The target is a bacterial Rieske domain-containing protein: MEDFVPVKKVSELPPGKMTWVSVEGERVLLANVEGMFYALEDVCGHQRVALSKGSLEGYEVECPLHFARFDVRTGEFMLGPVAEDVPTYDVRVEDDTVYVKREPND

The starting binder is an antibody Fv: VH: QVQLVQSGAEVKKPGASVKVSCKAFGYTFTDYYIHWVRQAPGQGLEWVGWIKPSAGNINYAQKFQGRVTMTRDTSISTAYMELSRLRSDDTAVYYCARQKNPKRRFDIWGQGTMVTVSS VL: DIQMTQSPSSVSASVGDRVTIACRASESVRRDLNWYQQRPGKAPQLLIYAASKLQSGVPSRFSGSGSGTDFTLTINSLQPEDFATYYCQQGFDMPRTFGGGTKLEIK

Predicted starting complex, target first:
Amino acid sequence: MEDFVPVKKVSELPPGKMTWVSVEGERVLLANVEGMFYALEDVCGHQRVALSKGSLEGYEVECPLHFARFDVRTGEFMLGPVAEDVPTYDVRVEDDTVYVKREPND
Amino acid sequence: QVQLVQSGAEVKKPGASVKVSCKAFGYTFTDYYIHWVRQAPGQGLEWVGWIKPSAGNINYAQKFQGRVTMTRDTSISTAYMELSRLRSDDTAVYYCARQKNPKRRFDIWGQGTMVTVSS
Amino acid sequence: DIQMTQSPSSVSASVGDRVTIACRASESVRRDLNWYQQRPGKAPQLLIYAASKLQSGVPSRFSGSGSGTDFTLTINSLQPEDFATYYCQQGFDMPRTFGGGTKLEIK
């Protein structure tokens, strides 16, 4: 846990919702899908738009600018305008607090 | 040994096309993006585009849109870049380089393929 | 496009010297900044990734620092084999873009 930071309470992000949080001064997308939390770099793999400003349907987040879709579990580009996959962050939940790893997965 | 091996040098006239191959050894070809980067004589590095071999998805730099085609054959672990309607300022060494998804660095490069376009 | 500016464009130094190369991005690239070494007639080779992480097999005399827009490559105790051109490259946005290069000449 020393390389994780607390970012949100579980109750503050209900299932089906997403938001952004600050991790080491950078925007990170945080999504709750069916009680499981996932985190991605909050930048669309197509253009420099905050991915968290889009929409979440199931496990897919849709970029608001050109509607590229990404899987929140893996960061993989799924559909739409061709885009690079998005880096993920490890997420842990402990004592109703959501933690995100300080650095993205390498 | 992990490596990318490219096809040999090409000499072309303006208006022709060239197709460069990049064969992967020693790793799972479909786990890595293949990027293409060129370097004109005495100049810096210029990104041309990428292909995701698992699905064949491509992304080209705007400058090359309409003239470049990137493909792959996963059965022989080989990526291809074809550049059409060649001009003298396309003279360059063309490199392929791999990037593990979603890591954002080129850890292994091919040896380069010199493409010379002269009238 | 994110423009990458390197300085100096060339430098001459002696074996054993410390050399510092600067790279500036026109917009934040967070920590997605890589450094490559290109020896004459050879393909580039990755030295530093994620601004400061040393690629496997790279000598510890190489180090990188910075985040956002300002980055530095440092070579401590310069060796004769370090004669090469060095490029920074941002991996944050498409298209990928490179600095103009810094040619290091050893006297």
């Amino acid at each position: 846990m020393e390389d994780f930071v607390p970012v949100k309470k579980v109750s503050e992000l209900p299932p089906g919702k997403m938001t952004w949080v600050s991790v080491e001064g950078e925007r990170v997308l945080l999504a709750n899908v069916e009680g499981m939390f996932y985190a991605l770099e909050d930048v669309c793999g197509h253009q420099r738009v905050a991915l968290s400003k889009g929409s979440l349907e199931g496990y897919e987040v849709e970029c608001p600018l050109h509607f590229a879709r990404f899987d929140v579990r893996t960061g993989e580009f799924m559909l739409g305008p061709v885009a690079e996959d998005v880096p993920t962050y490890d997420v842990r939940v402990e004592d109703d607090t959501v933690y995100v790893k300080r650095e993205p997965n390498d | 040994q992990v490596q990318l091996v490219q096809s040999g040098a090409e000499v072309k006239k303006p208006g022709a096309s060239v197709k460069v191959s990049c064969k992967a050894f020693g790793y799972t070809f479909t786990d890595y993006y293949i990027h293409w980067v060129r370097q004109a004589p005495g100049q810096g590095l210029e990104w041309v585009g990428w292909i995701k071999p698992s699905a064949g998805n491509i992304n080209y730099a705007q400058k090359f849109q309409g003239r470049v085609t990137m493909t792959r054959d996963t059965s022989i672990s080989t990526a291809y870049m074809e550049l059409s309607r060649l001009r003298s300022d396309d003279t360059a060494v063309y490199y392929c380089a791999r990037q593990k998804n979603p890591k954002r660095r080129f850890d292994i490069w091919g040896q380069g393929t010199m493409v010379t376009v002269s009238s | 496009d994110i423009q990458m500016t390197q300085s100096p464009s060339s430098v001459s130094a002696s074996v054993g010297d410390r050399v510092t190369i600067a790279c500036r991005a026109s917009e934040s690239v967070r920590r997605d900044l890589n450094w490559y070494q290109q020896r004459p007639g050879k393909a580039p080779q990755l030295l530093i990734y994620a601004a400061s992480k040393l690629q496997s097999g790279v000598p510890s005399r190489f180090s990188g620092s910075g985040s956002g827009t300002d980055f530095t490559l440092t070579i401590n105790s310069l060796q004769p084999e370090d004669f090469a051109t060095y490029y920074c490259q941002q991996g944050f946005d498409m298209p990928r873009t490179f600095g103009g290069g810094t040619k290091l000449e050893i006297k």

Residues are numbered sequentially along each chain, not by an antibody scheme. The site is acidic and lies mostly in loops. Heavy-chain Y33 and W50 rest against the target stretch from V82 to D85, while basic side chains from both antibody chains pair with target E26, E41, E76, E84, D85, E103 and D106. At target R48 the polarity is reversed, and light-chain E27 and D93 supply the negative charge. All structures and changes in binding described here are computed predictions, not measurements.

Round 1 makes heavy-chain R105->Y, which likely gives a poorer binder than the start. The arginine forms a salt bridge with target D106, something a neutral tyrosine cannot do. The variant cannot be placed reliably on the target, so the missing charge is only an inferred cause.

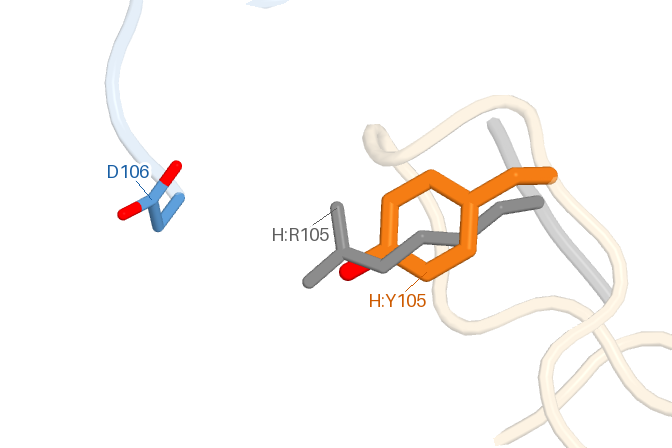
Heavy-chain R105->Y beside target D106, with the old side chain in gray, the new in orange and the target in blue. These views use one predicted model apiece and draw its polar contacts as dashes; the discussion ignores those that don't recur across predictions.

With heavy-chain N101->P and P102->R in round 2, the modelled complex seems about as tightly bound as before. Position 101 gives up its hydrogen bond to target D85, but the new arginine pairs with that carboxylate and hydrogen-bonds to the target T74 backbone. Heavy-chain R104 also gains a salt bridge to target E84. Gains and losses may cancel, and the starting design stays.

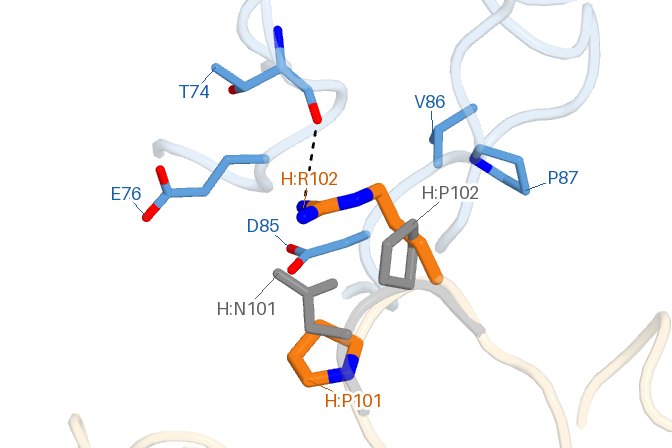
Heavy-chain N101->P and P102->R near target T74, D85, V86 and P87.

In round 3, light-chain R31->K leaves predicted affinity essentially unaltered. The arginine only grazes target E103 and the lysine holds no lasting contact, so little appears to be at stake. The change is not kept.

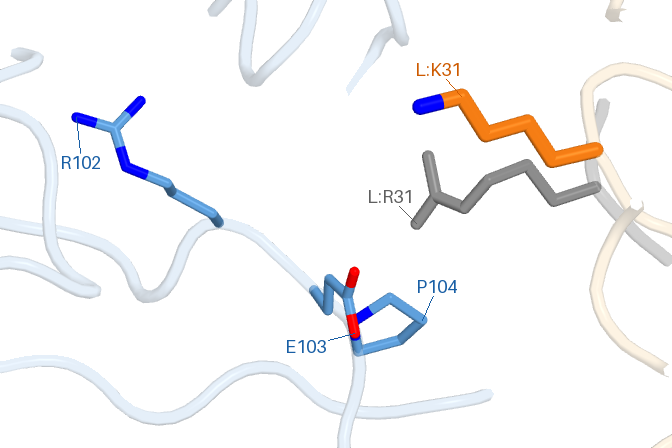
Light-chain R31->K near target R102, E103 and P104.

Round 4 tries heavy-chain K103->A, and the computed interface is likely better than that of the start. The lysine lies against target D106 and hydrogen-bonds to its backbone, whereas alanine scarcely reaches it. Salt bridges from light-chain R30 to target E41 and from light-chain K53 to target D106 also disappear. These losses do not explain the gain, but the variant becomes the best design so far.

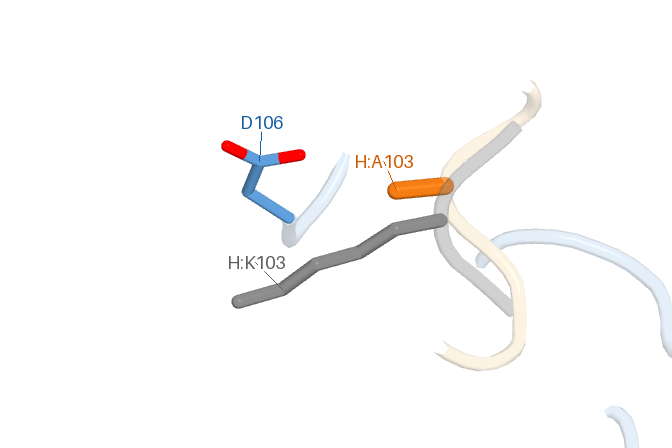
Heavy-chain K103->A beside target D106.

In round 5, the binder with light-chain D93->R is predicted to match the best design so far. A salt bridge with target R48 gives way to neighbouring positive charges, although the side chains still touch. That pairing seems to contribute little on balance. The aspartate stays.

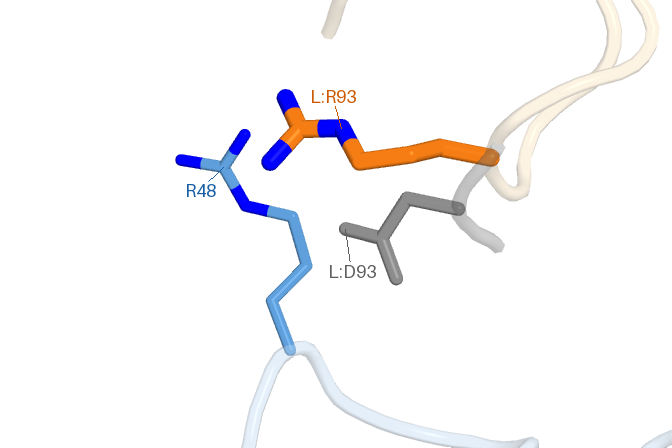
Light-chain D93->R beside target R48.

The round 6 variant, with light-chain Y49->H and K53->N, is expected to bind less tightly than the best design so far. Framework position 49 loses a faint contact with target D106, and position 53 loses its salt bridge to target E103. The salt bridge is the more plausible cause, but the two effects cannot be separated. Both changes are dropped.

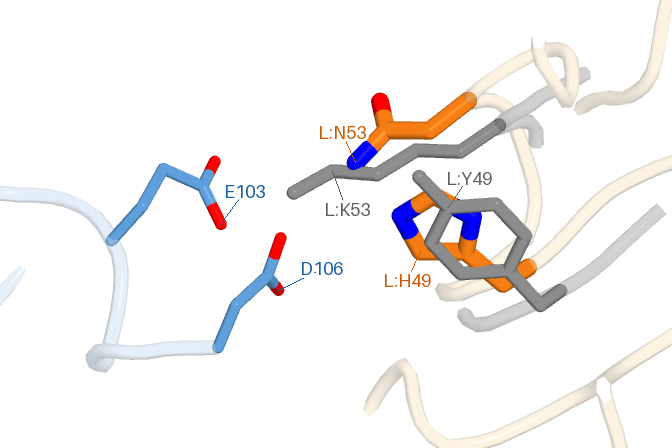
Light-chain Y49->H and K53->N near target E103 and D106.

Round 7 combines heavy-chain R105->Y with light-chain K53->Q, giving what is predicted to be a far poorer binder. Neutral residues replace the charged partners of target D106 and E103, and no trustworthy bound structure emerges. Weaker attraction to the acidic surface is a reasonable inference. Neither change is kept.

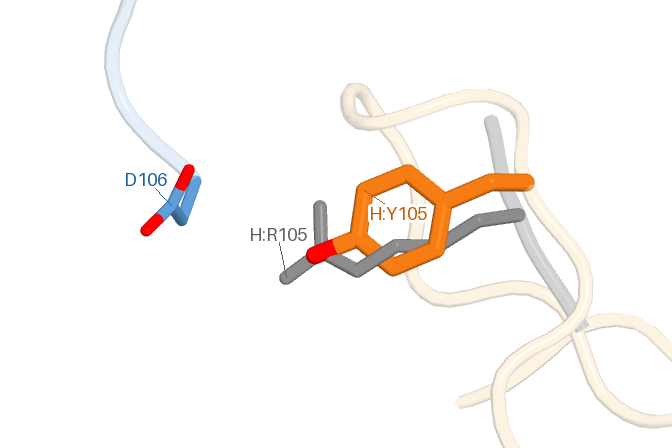
Heavy-chain R105->Y next to target D106.

With heavy-chain P102->L in round 8, the modelled complex seems more tightly bound. Proline lies against target D85, V86 and P87, while leucine spans D85 and D106, and heavy-chain R104 gains a salt bridge to target E84. A longer nonpolar side chain on a less constrained backbone may help this loop, CDR-H3, settle onto the target. The leucine is carried forward with heavy-chain A103.

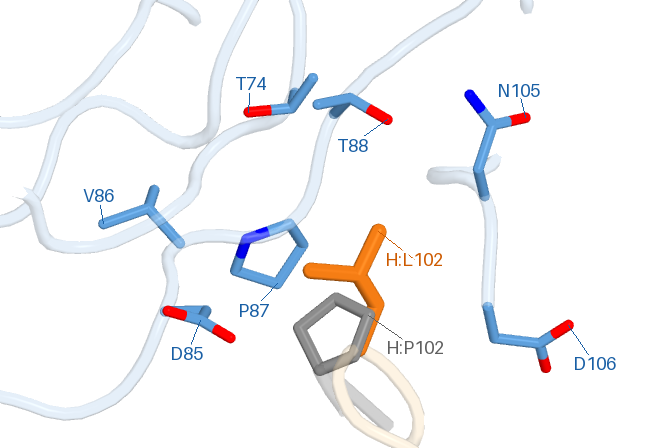
Heavy-chain P102->L among target D85, V86, P87 and D106.

In round 9, heavy-chain K52->N and light-chain F92->V severely compromise predicted affinity. The lysine bridges target E76 and D85, and the phenylalanine rests on target V43. Removing a charge and shrinking a hydrophobic group could each be costly, but the variant's placement is too uncertain to show what happens. Both changes are discarded.

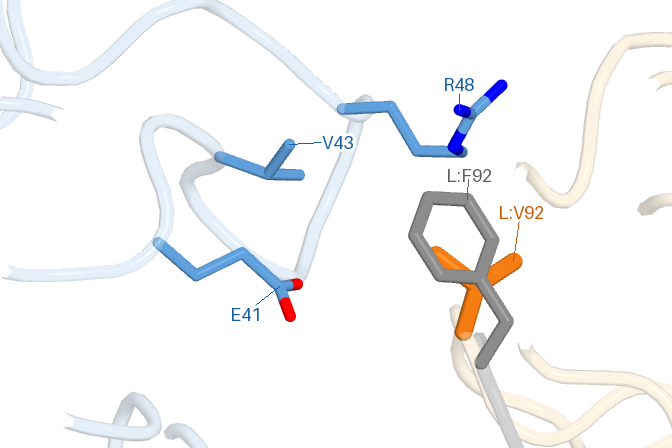
Light-chain F92->V near target E41, V43 and R48.

Round 10 brings heavy-chain A55->S and N101->R, and the computed interface is likely far better than that of the best design so far. Position 55 has no steady contact before or after. At 101, an asparagine that by now only brushes target D85 becomes an arginine that lies along it, forms a salt bridge with it and hydrogen-bonds to the target T74 backbone. Heavy-chain L102 also comes to rest on target P87. Arginine's reach and charged, hydrogen-donating tip suit this spot, although the round does not isolate its effect. Both changes are carried forward.

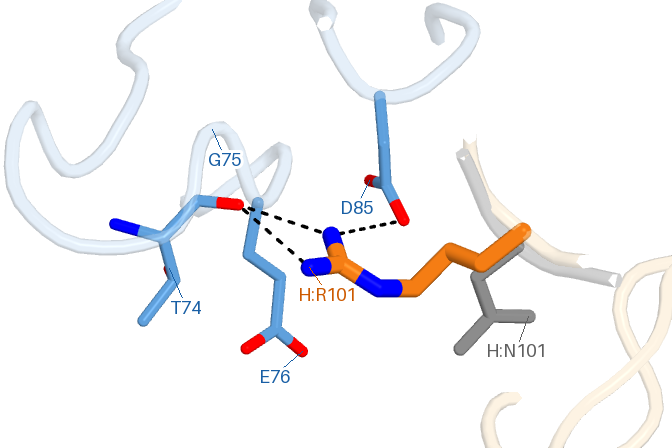
Heavy-chain N101->R near target T74, G75, E76 and D85.

In round 11, the binder with heavy-chain L102->N and light-chain F92->I is predicted to fall far short of the best design so far. Asparagine gains a hydrogen bond to the target V86 backbone but stops packing against D85. Isoleucine keeps contact with target R48 but loses V43, and the salt bridge from heavy-chain R104 to target E84 breaks. Lost packing at either position may outweigh the new hydrogen bond, and neither change is kept.

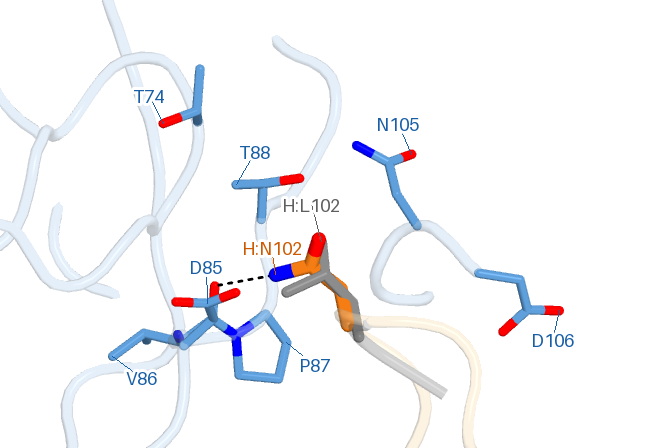
Heavy-chain L102->N among target D85, V86 and P87.

The round 12 variant, heavy-chain I58->V, is expected to bind about as tightly as the best design so far. Either side chain only skims target V82, so shortening it makes little difference. The isoleucine stays.

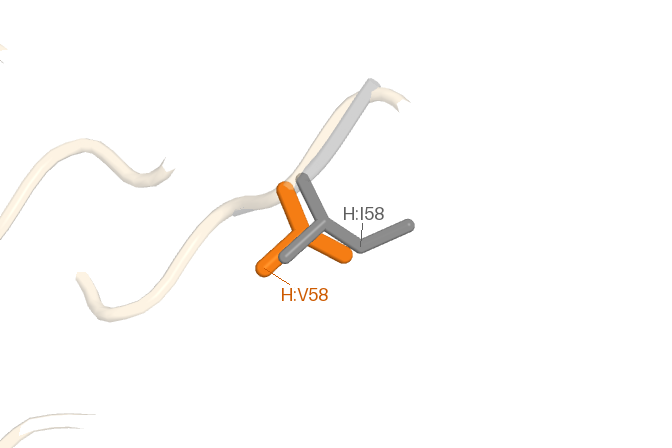
Heavy-chain I58->V, with no target residue close enough to draw.

Round 13 makes light-chain E27->D and R96->K, giving a binder predicted to be on par with the best design so far. Aspartate preserves the salt bridge to target R48, and lysine the one to target E84. With charge conserved, the altered shapes appear tolerated, though they are not adopted.

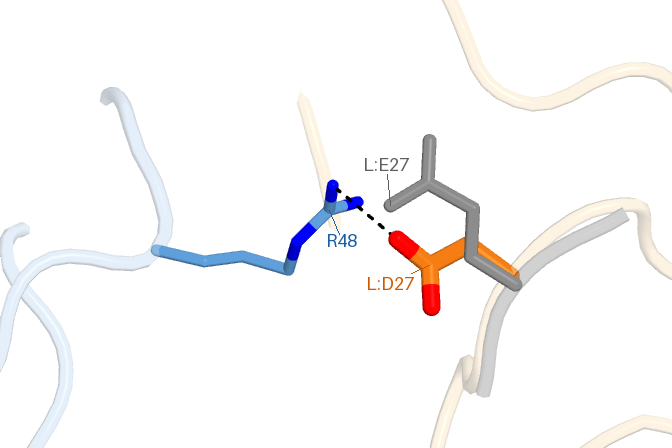
Light-chain E27->D beside target R48.

With heavy-chain L102->P in round 14, the modelled complex seems much more loosely bound. The restored proline touches target P87 but lacks leucine's packing against D85. This single change agrees with round 8, and its larger effect may mean that proline also restricts the neighbouring heavy-chain R101. The leucine is retained.

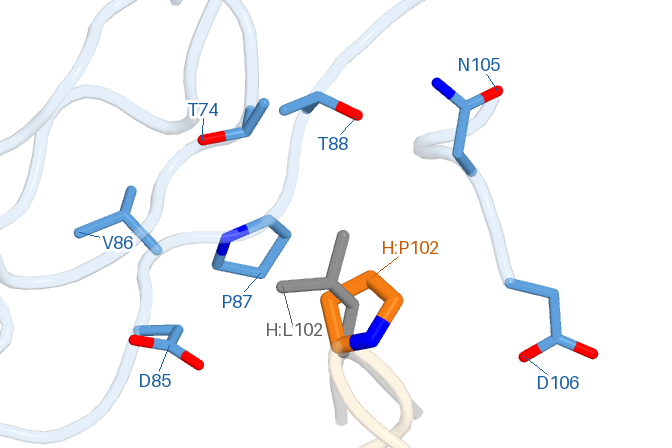
Heavy-chain L102->P among target D85, V86 and P87.

In round 15, heavy-chain R105->G lowers predicted affinity. Glycine has no side chain to pair with target D106, and heavy-chain K52 also loses its salt bridge to target E76. New packing, by heavy-chain A103 against target D106 and by light-chain R30 against target E41 and V43, apparently fails to compensate. The change is dropped.

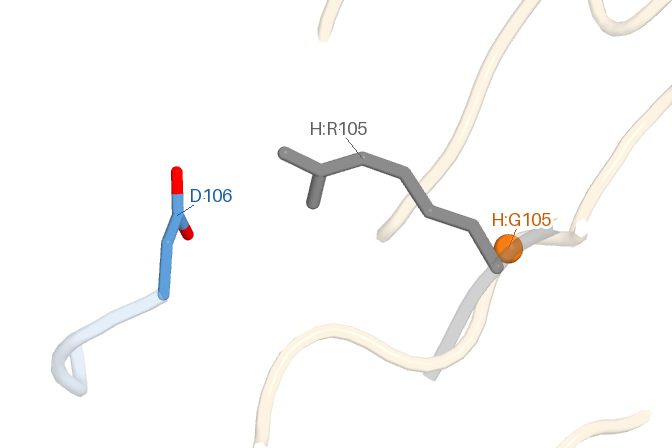
Heavy-chain R105->G beside target D106.

Round 16 tries heavy-chain R101->L, and the computed interface is likely worse than that of the best design so far. Leucine hardly meets target D85 and can form neither the salt bridge to it nor the hydrogen bond to target T74. Heavy-chain L102 also slips off target P87. Since heavy-chain S55 is still present, this points to a contribution from the arginine itself, which stays.

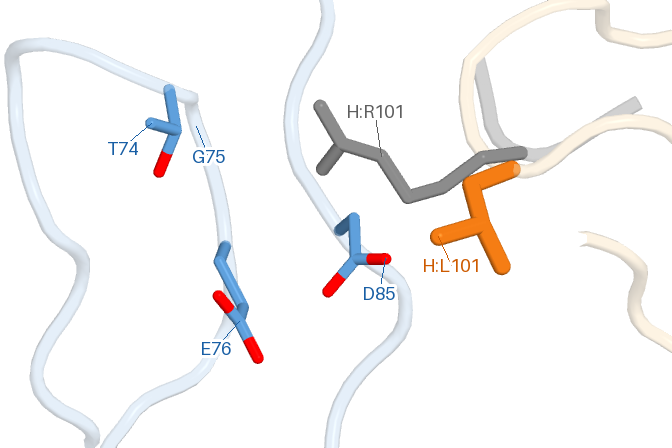
Heavy-chain R101->L near target T74, G75, E76 and D85.

In round 17, the binder with heavy-chain K100->E and R105->Y is predicted to underperform the best design so far. Position 100 only grazes target D106 with either charge, while the tyrosine reduces a salt bridge with D106 to a glancing contact. Heavy-chain R104 loses its pairing with target E41 as well. A less positive loop probably suits this acidic surface poorly, and both changes are discarded.

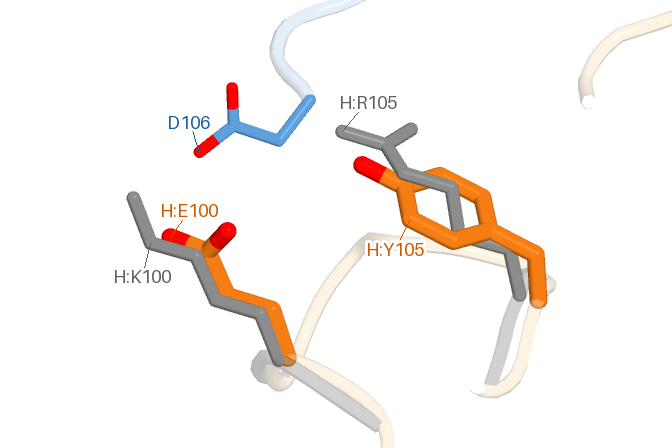
Heavy-chain K100->E and R105->Y near target D106.

The round 18 variant, heavy-chain R105->S, is expected to bind far less tightly than the best design so far. Serine makes no lasting contact, and heavy-chain R101 leaves target T74 and D85 for the vacated D106, while heavy-chain L102 picks up target P104. Loss of the D106 salt bridge plausibly underlies the cost of tyrosine, glycine and serine alike, and the rearrangement here may add to it. The change is not kept.

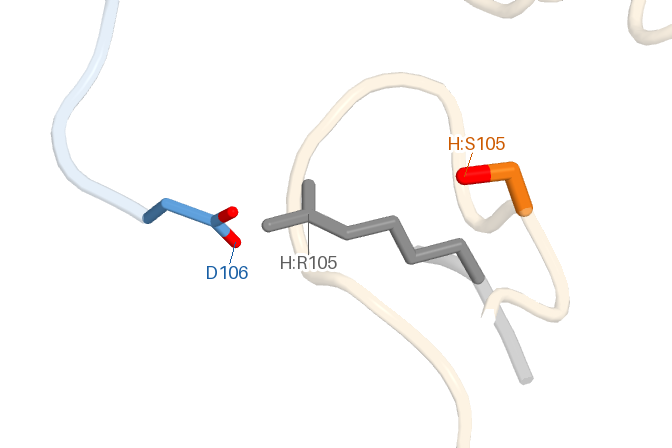
Heavy-chain R105->S beside target D106.

The best design overall is that of round 10, which is predicted to bind far better than the start, with a confidently modelled interface. It carries heavy-chain A55->S, N101->R, P102->L and K103->A, and an unchanged light chain: VH: QVQLVQSGAEVKKPGASVKVSCKAFGYTFTDYYIHWVRQAPGQGLEWVGWIKPSSGNINYAQKFQGRVTMTRDTSISTAYMELSRLRSDDTAVYYCARQKRLARRFDIWGQGTMVTVSS VL: DIQMTQSPSSVSASVGDRVTIACRASESVRRDLNWYQQRPGKAPQLLIYAASKLQSGVPSRFSGSGSGTDFTLTINSLQPEDFATYYCQQGFDMPRTFGGGTKLEIK

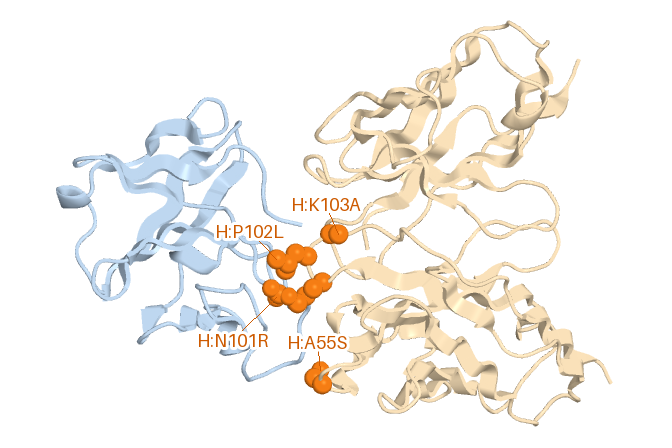
The whole final complex, with the target in pale blue, the binder in pale orange and the side chains that differ from the start as orange spheres.

Against this target, the predictions favor positive charges placed where they meet particular carboxylates. The clearest cases are heavy-chain R101, against target D85 and the T74 backbone, and heavy-chain R105, against target D106. Between them, leucine is favored at heavy-chain 102, where it covers target D85 and P87. Alanine is preferred to lysine at heavy-chain 103, so positive charge does not help everywhere.

Paired changes suggest, less directly, keeping heavy-chain K52 for target E76 and D85, light-chain K53 for target E103, and the aromatic light-chain F92 for target V43 and R48. Heavy-chain Y33, W50, Q99 and R104 surround target E84 in the model, but their importance is untested. There is more latitude at heavy-chain 58 and light-chain 27, 31, 93 and 96, although only conservative changes are sampled except at 93. The predictions argue against proline at heavy-chain 102, against neutral replacements for the arginines at heavy-chain 101 and 105, and against assuming that a new hydrogen bond will repay lost packing.